# A minibinder on the helical face of an Asticcacaulis toxin

The surface covered by the binder lay mainly on two helices of a toxin from *Asticcacaulis*, where aliphatic and aromatic side chains were bordered by acidic ones. The starting design, a 76-residue minibinder, met it with helices 1 and 3.

Target sequence: MATYSLTADADRDLTAIYFYTFDSFGENQADLYTNRMISAFELLAQMPFSGRKVAHIHSDTRSFPHESHVIYYEVVDSDVVIIRILHHAQDPLRQFK

Starting design: DERDFRSLKRTAEEMLEEFIRETGDPEAARLARPAFPSFINEVRRNPHLVDGPMARLRILRRLYRLLRRIAREARQ

Co-folded model of the target and the binder:
């Protein structure tokens, strides 16, 4: 069964998104937005090649736009590894190392 | 599982460190320090509470609210 996991950086990204939303719009909106994000991770696990390859970042990295953010991920042995979750206004090259 | 707990603990430690750094209030930092081990031990005793990213976020929200309450009380 195909699965997903988050890197430490992606987990920090998701946490920051949650608490930004929590402070700005309240608990209900933070829960809803975050649950929709997690559903997007589950969709990517089922259809791992749905995202666009982003060779200018890294040869194996794909991107999948989701609402105000872009999910950056790789496929490793049929599993999806979420690398970063960045706001669409952020420059991914400045956020990756 | 153990991986989920380690992820939560790491993130909780970072949240506490940020709180201490940003509060600028020595009394708030002093009150937060002993509250953290109690929080972590409660989660350790109930590992099912952190299965998956949403579950971990709900637990982190409890810590977030506790730290905000400590900051308010320290100012009074």
């Amino acid at each position: 069964m195909a699965t997903y996991s988050l890197t430490a950086d992606a987990d920090r990204d998701l946490t920051a998104i949650y608490f930004y939303t929590f402070d700005s719009f309240g608990e209900n909106q933070a829960d809803l937005y975050t649950n929709r994000m997690i559903s997007a991770f589950e969709l990517l696990a089922q259809m791992p090649f749905s995202g666009r390859k982003v060779a200018h970042i890294h040869s194996d990295t794909r991107s999948f736009p989701h609402e105000s953010h872009v999910i950056y991920y790789e496929v490793v042995d049929s599993d999806v590894v979420i690398i970063r979750i960045l706001h669409h206004a952020q420059d991914p090259l400045r956020q990756f190392k | 599982d153990e991986r989920d707990f380690r992820s939560l603990k790491r993130t909780a430690e970072e949240m506490l460190e940020e709180f201490i750094r940003e509060t600028g209030d020595p009394e708030a930092a002093r009150l937060a320090r002993p509250a953290f081990p109690s929080f972590i031990n409660e989660v350790r005793r109930n590992p099912h509470l952190v299965d998956g990213p949403m579950a971990r976020l709900r637990i982190l929200r409890r810590l977030y609210r506790l730290l905000r309450r400590i900051a308010r009380e320290a100012r009074q």

All structures and outcomes described here were computed, not measured. Each candidate carried several changes to the binder and was compared with the baseline, the best design up to that point.

## Helix 3 and the adjoining edge of helix 1

For the binder carrying M54L/R65F, predicted association was strongly disfavored relative to the baseline. Met54 had lain against target Asp31, Thr34, Asn35 and Ile38, while Arg65 had packed on target Phe22 and paired with Glu27. Phenylalanine cannot form that salt bridge, but the candidate had no reliable pose from which to separate the two effects.

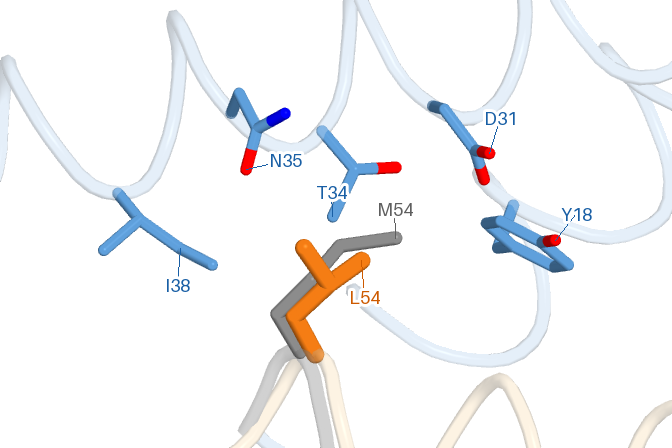
M54L beside target Asp31, Thr34, Asn35 and Ile38, with the old side chain gray, the new one orange and target residues blue. The close-ups each come from a single predicted structure, whose polar contacts are dashed; only those that persist from model to model count as bonds in the text.

In the model, R10D/M54Y/L60Y left the binder much worse at binding, again without a dependable pose. Aspartate reversed the charge that had paired with target Asp11, and bulkier tyrosines replaced both Met54 and Leu60, which had rested on target Phe19. Repulsion and crowding were both plausible.

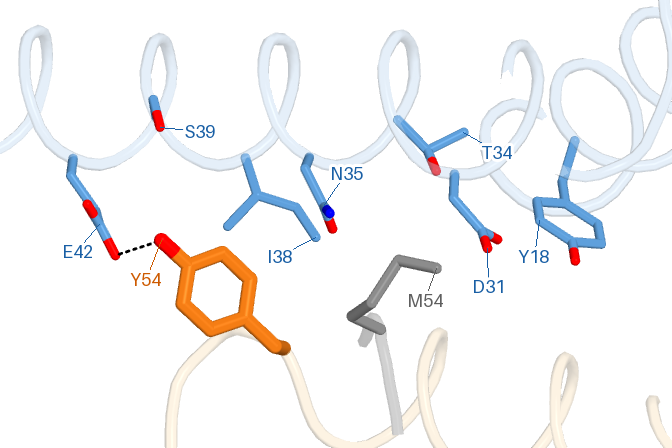
M54Y near target Asp31, Thr34, Asn35 and Ile38.

The binder bearing S7E/R56L fell far short of the baseline in predicted binding. Target Asp11 lost its hydrogen bond from Ser7 and its salt bridge from Arg56, whose replacement merely packed against it. The pose shifted and binder Arg10 also let go, suggesting that this carboxylate needed polar partners.

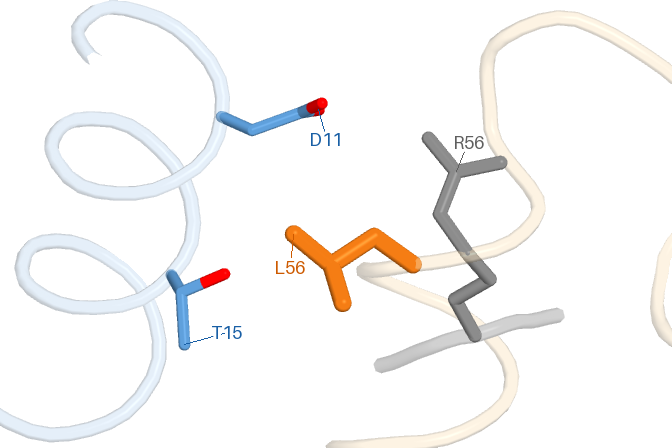
R56L beside target Asp11 and Thr15.

With S7T/E14L, recognition was expected to continue essentially unaltered, and the baseline was kept. Thr7 scarcely reached target Asp11, and Leu14 packed on target Arg12 without the former salt bridge. Binder Arg10 also lost its contacts, so these helix 1 interactions appeared dispensable here.

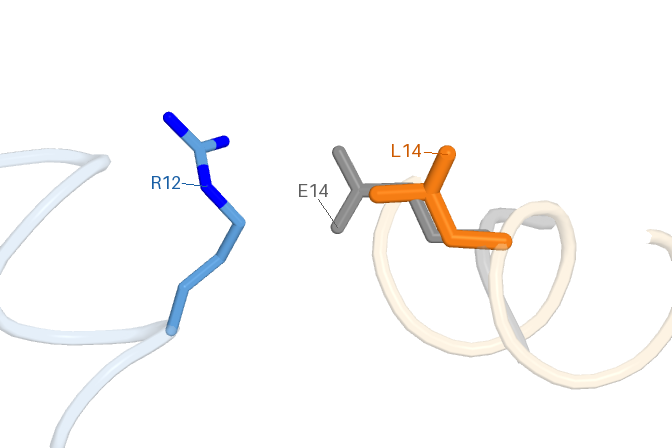
E14L beside target Arg12.

For L57E/R61F/R65K, modelled association was heavily disfavored, and no credible pose emerged. Glutamate put a charge where Leu57 had nestled against target Leu14, Thr15 and Tyr18. Phenylalanine could not reproduce the hydrogen bond from Arg61 to target Tyr18 or its salt bridges to Glu27 and Asp31. Either could have outweighed the milder lysine substitution.

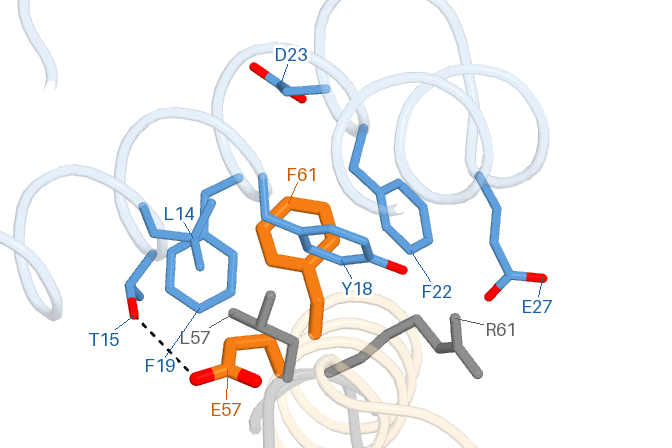
R61F and L57E near target Leu14, Thr15, Tyr18, Phe19, Phe22 and Glu27.

## The two ends of the helix 3 contact

P53R/L63F/Y64H appeared to leave the binder worse at binding in the model. Arg53 extended beyond the proline's partner, target Ile38, to Leu6, Leu14 and Asp11, but binder Thr11 and Arg56 lost their bonds to Asp11, possibly through competition. His64 kept the tyrosine's packing on target Phe19 and Phe22 and its hydrogen bond to Asp23. Position 63 made no lasting contact.

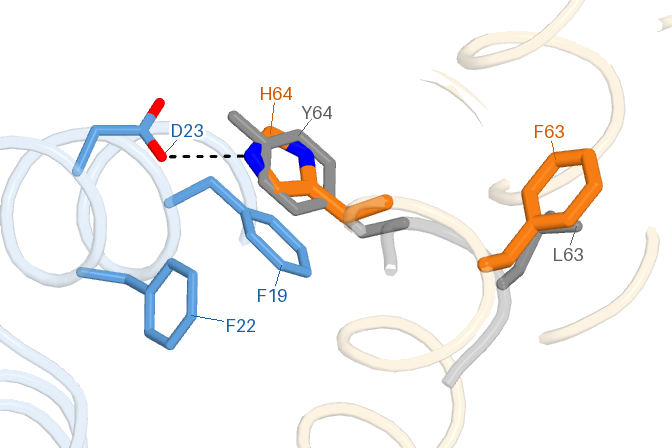
Y64H and L63F with target Phe19, Phe22 and Asp23.

The binder bearing E14W/P53L/A55G was predicted to outperform the baseline and replaced it. Leu53 added target Tyr4 and Phe41 to the contact with Ile38, plausibly filling a hydrophobic patch that proline had left open. Trp14 traded the salt bridge with target Arg12 for packing on Arg12 and Thr15. Position 55 stayed clear of the target, and no change was tested alone.

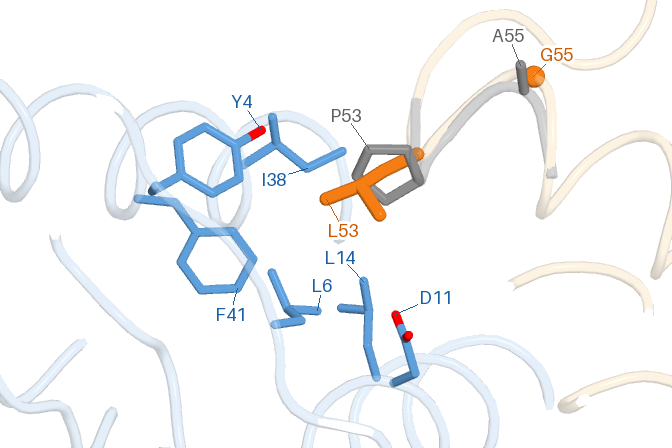
P53L and A55G near target Tyr4, Leu6, Leu14, Ile38 and Phe41.

With R10K/Y64V, recognition was predicted to deteriorate sharply. Lys10 held neither target Ala8 nor Asp11, and binder Thr11 and Trp14 lost their packing as well. Valine, short and nonpolar, retained target Phe19 but gave up Phe22 and Asp23. Both ends of the interface had thus loosened.

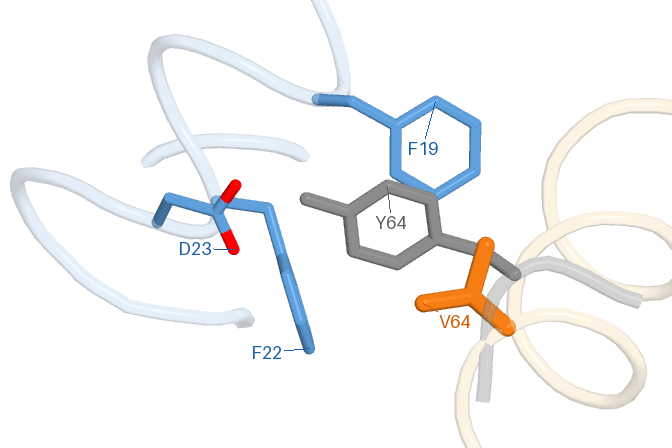
Y64V beside target Phe19, Phe22 and Asp23.

For R58H/Y64H, computed association was on par with the baseline, which was retained. His58 packed on and hydrogen-bonded to target Asp31, where arginine had made no stable contact. His64 again preserved most of the tyrosine's interactions, though not its packing on target Asp23. A small gain may have offset a small loss.

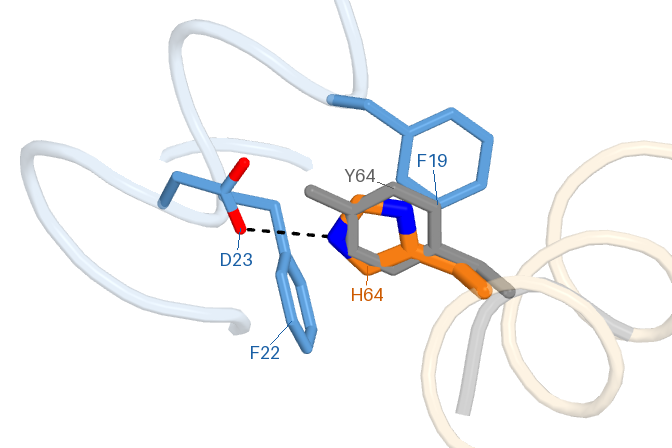
Y64H beside target Phe19, Phe22 and Asp23.

## The center of the interface and its margins

In the model, L57Y/Y64F made the binder poorer at binding. Tyr57 kept the leucine's partners, reached target Thr34 and hydrogen-bonded to Thr15, yet binder Leu53 came away from target Tyr4 and Phe41. Phe64 lacked the hydroxyl that had bonded to target Asp23. The extra bulk at position 57 may have cost more than its new contacts supplied.

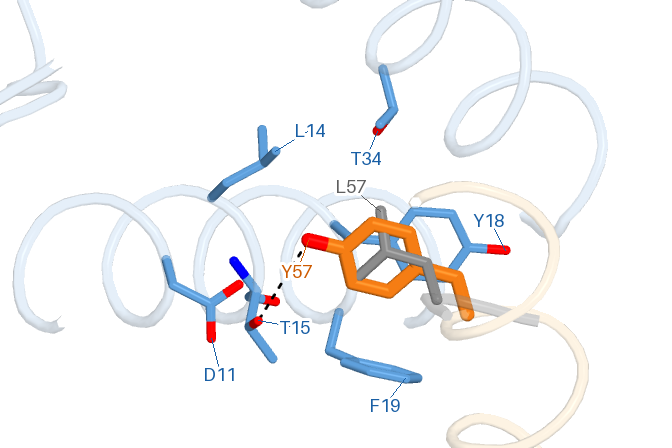
L57Y among target Leu14, Thr15, Tyr18 and Thr34.

The binder bearing W14D/L31A/R68K performed like the baseline in the predictions and was not carried forward. Asp14 gave up the packing on target Arg12 and Thr15, Lys68 maintained the salt bridge to target Asp23, and binder position 31 remained outside the interface. This tolerance hinted that the earlier gain owed more to Leu53 than to Trp14.

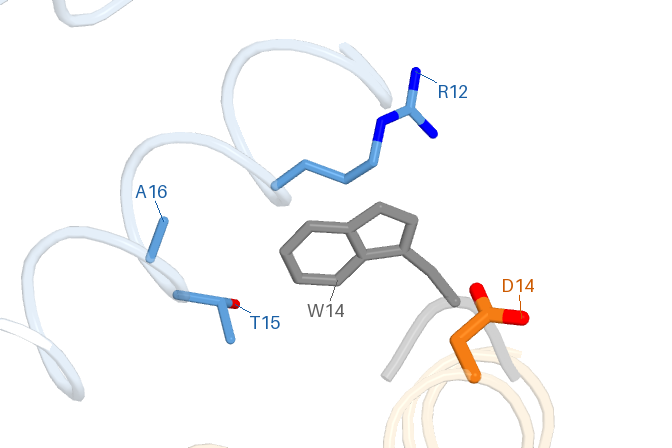
W14D near target Arg12, Thr15 and Ala16.

With R10K/L60F, recognition was expected to decline steeply. Lys10 once more failed to engage target Ala8 and Asp11, while Phe60 packed on target Phe19 as leucine had. Both candidates with R10K had fared badly, which cast suspicion on the lysine, although the larger ring could also have contributed.

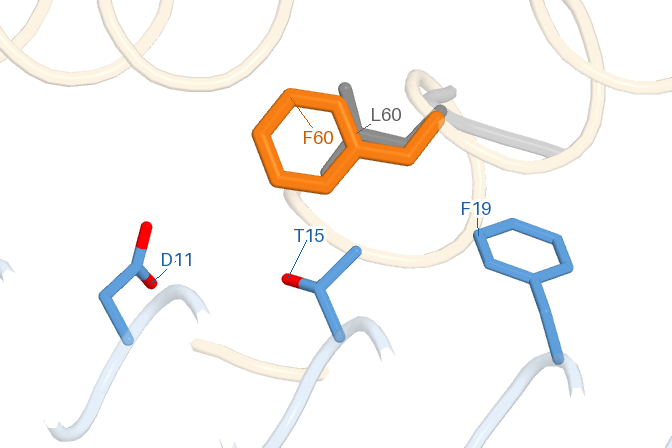
L60F near target Thr15 and Phe19.

For R56Y/L57Y, predicted association fell well below that of the baseline. Tyr56 only grazed target Asp11, forfeiting the salt bridge, and Tyr57 missed target Leu14. Binder Leu53 again lost target Tyr4 and Phe41, and Met54 lost Ile38, consistent with a large residue at position 57 prying this end of the helix away.

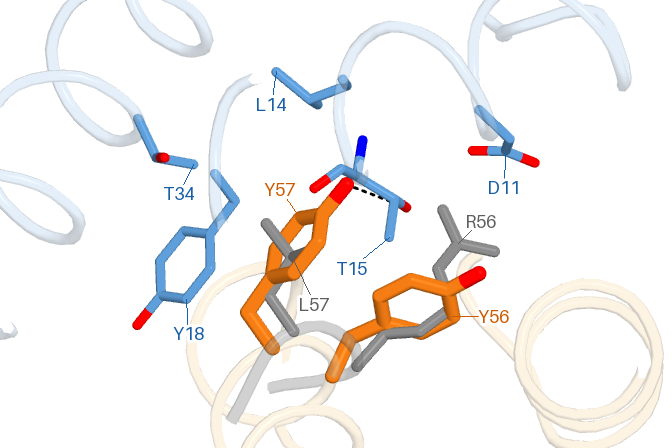
L57Y and R56Y near target Asp11, Leu14, Thr15 and Tyr18.

L53H/L57V/R65F left the binder far worse at binding in the model, with no trustworthy pose. Histidine brought polarity to the patch around target Phe41, valine shortened the side chain facing target Leu14 and Tyr18, and phenylalanine removed the charge opposite target Glu27. Their separate costs could not be resolved.

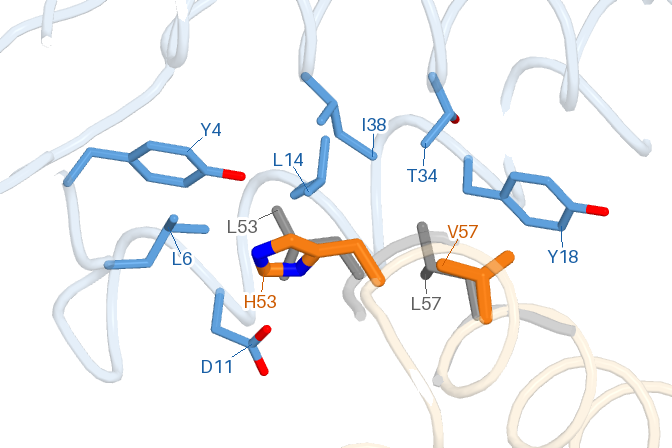
L53H and L57V near target Tyr4, Leu14, Tyr18 and Ile38.

The binder bearing M15L/E42W surpassed the baseline in predicted binding and took its place. Leu15 only brushed target Phe19, whereas methionine had packed on both Thr15 and Phe19, and position 42 in helix 2 had no persistent target contact before or after. Binder Arg61 gained packing on target Tyr18, while Leu57 lost Thr15. These contacts did not readily explain the improvement.

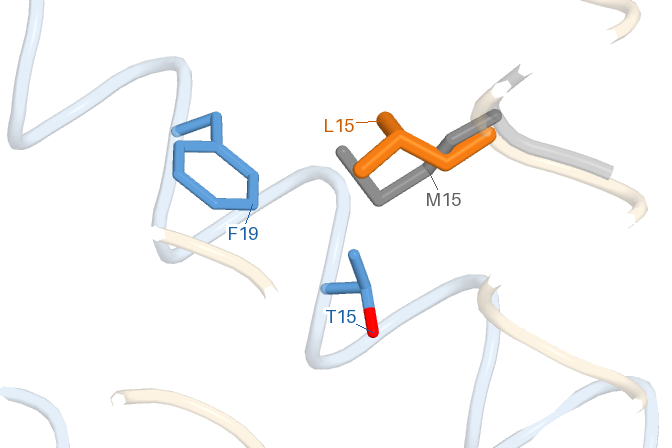
M15L beside target Thr15 and Phe19.

With Y64H/R68K, recognition was predicted to deteriorate. Both new residues still bonded to target Asp23, although His64 no longer packed on it, and the distant binder Arg10 lost target Ala8 and Asp11. Each change had earlier appeared in a neutral candidate, so their tolerance seemed to depend on context.

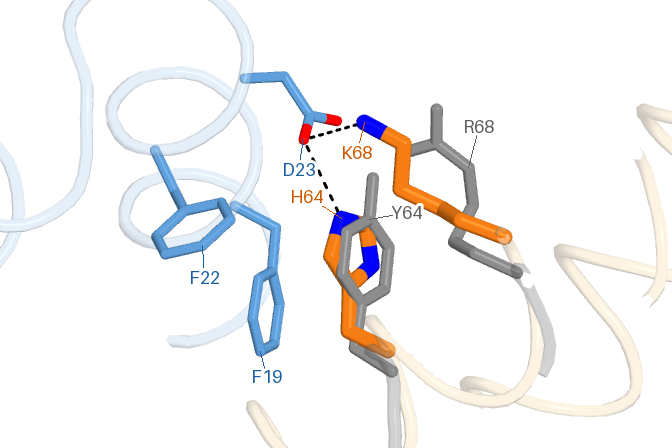
Y64H and R68K beside target Phe19, Phe22 and Asp23.

## The interface as a whole

The best design carried E14W/M15L/E42W/P53L/A55G. It was predicted to bind better than the starting design, with a confidently modelled interface.

Final design: DERDFRSLKRTAEWLLEEFIRETGDPEAARLARPAFPSFINWVRRNPHLVDGLMGRLRILRRLYRLLRRIAREARQ

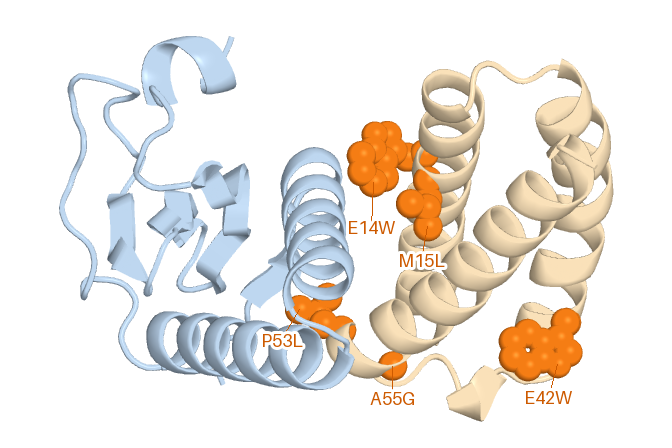
The final complex, with the target pale blue, the binder pale orange and side chains that differ from the start as orange spheres.

The predictions favored a nonpolar core on binder helix 3: leucine at 53 against target Tyr4, Leu6, Leu14, Ile38 and Phe41, flexible methionine at 54 near Ile38, and leucines at 57 and 60 against Leu14, Tyr18 and Phe19. At position 64 they favored tyrosine, whose ring covered target Phe19 and Phe22 while donating a hydrogen bond to Asp23. Histidine was only sometimes tolerated there.

Around this core, the predictions favored positive binder residues facing the target's acids: Arg61 and Arg65 toward Glu27, Arg61 also toward Asp31, Arg68 toward Asp23, and Arg10 toward Asp11. Arg56 also seemed worth keeping, although its salt bridge was not a steady feature of the final model. Position 14 was permissive.

Because changes always came in groups, these preferences remain inferences. The predictions argued against larger, smaller or charged replacements for Leu57, against tyrosine at 54 or rings at 60, against losing the hydrogen bond at 64, and against replacing the arginines at 10, 56, 61 and 65.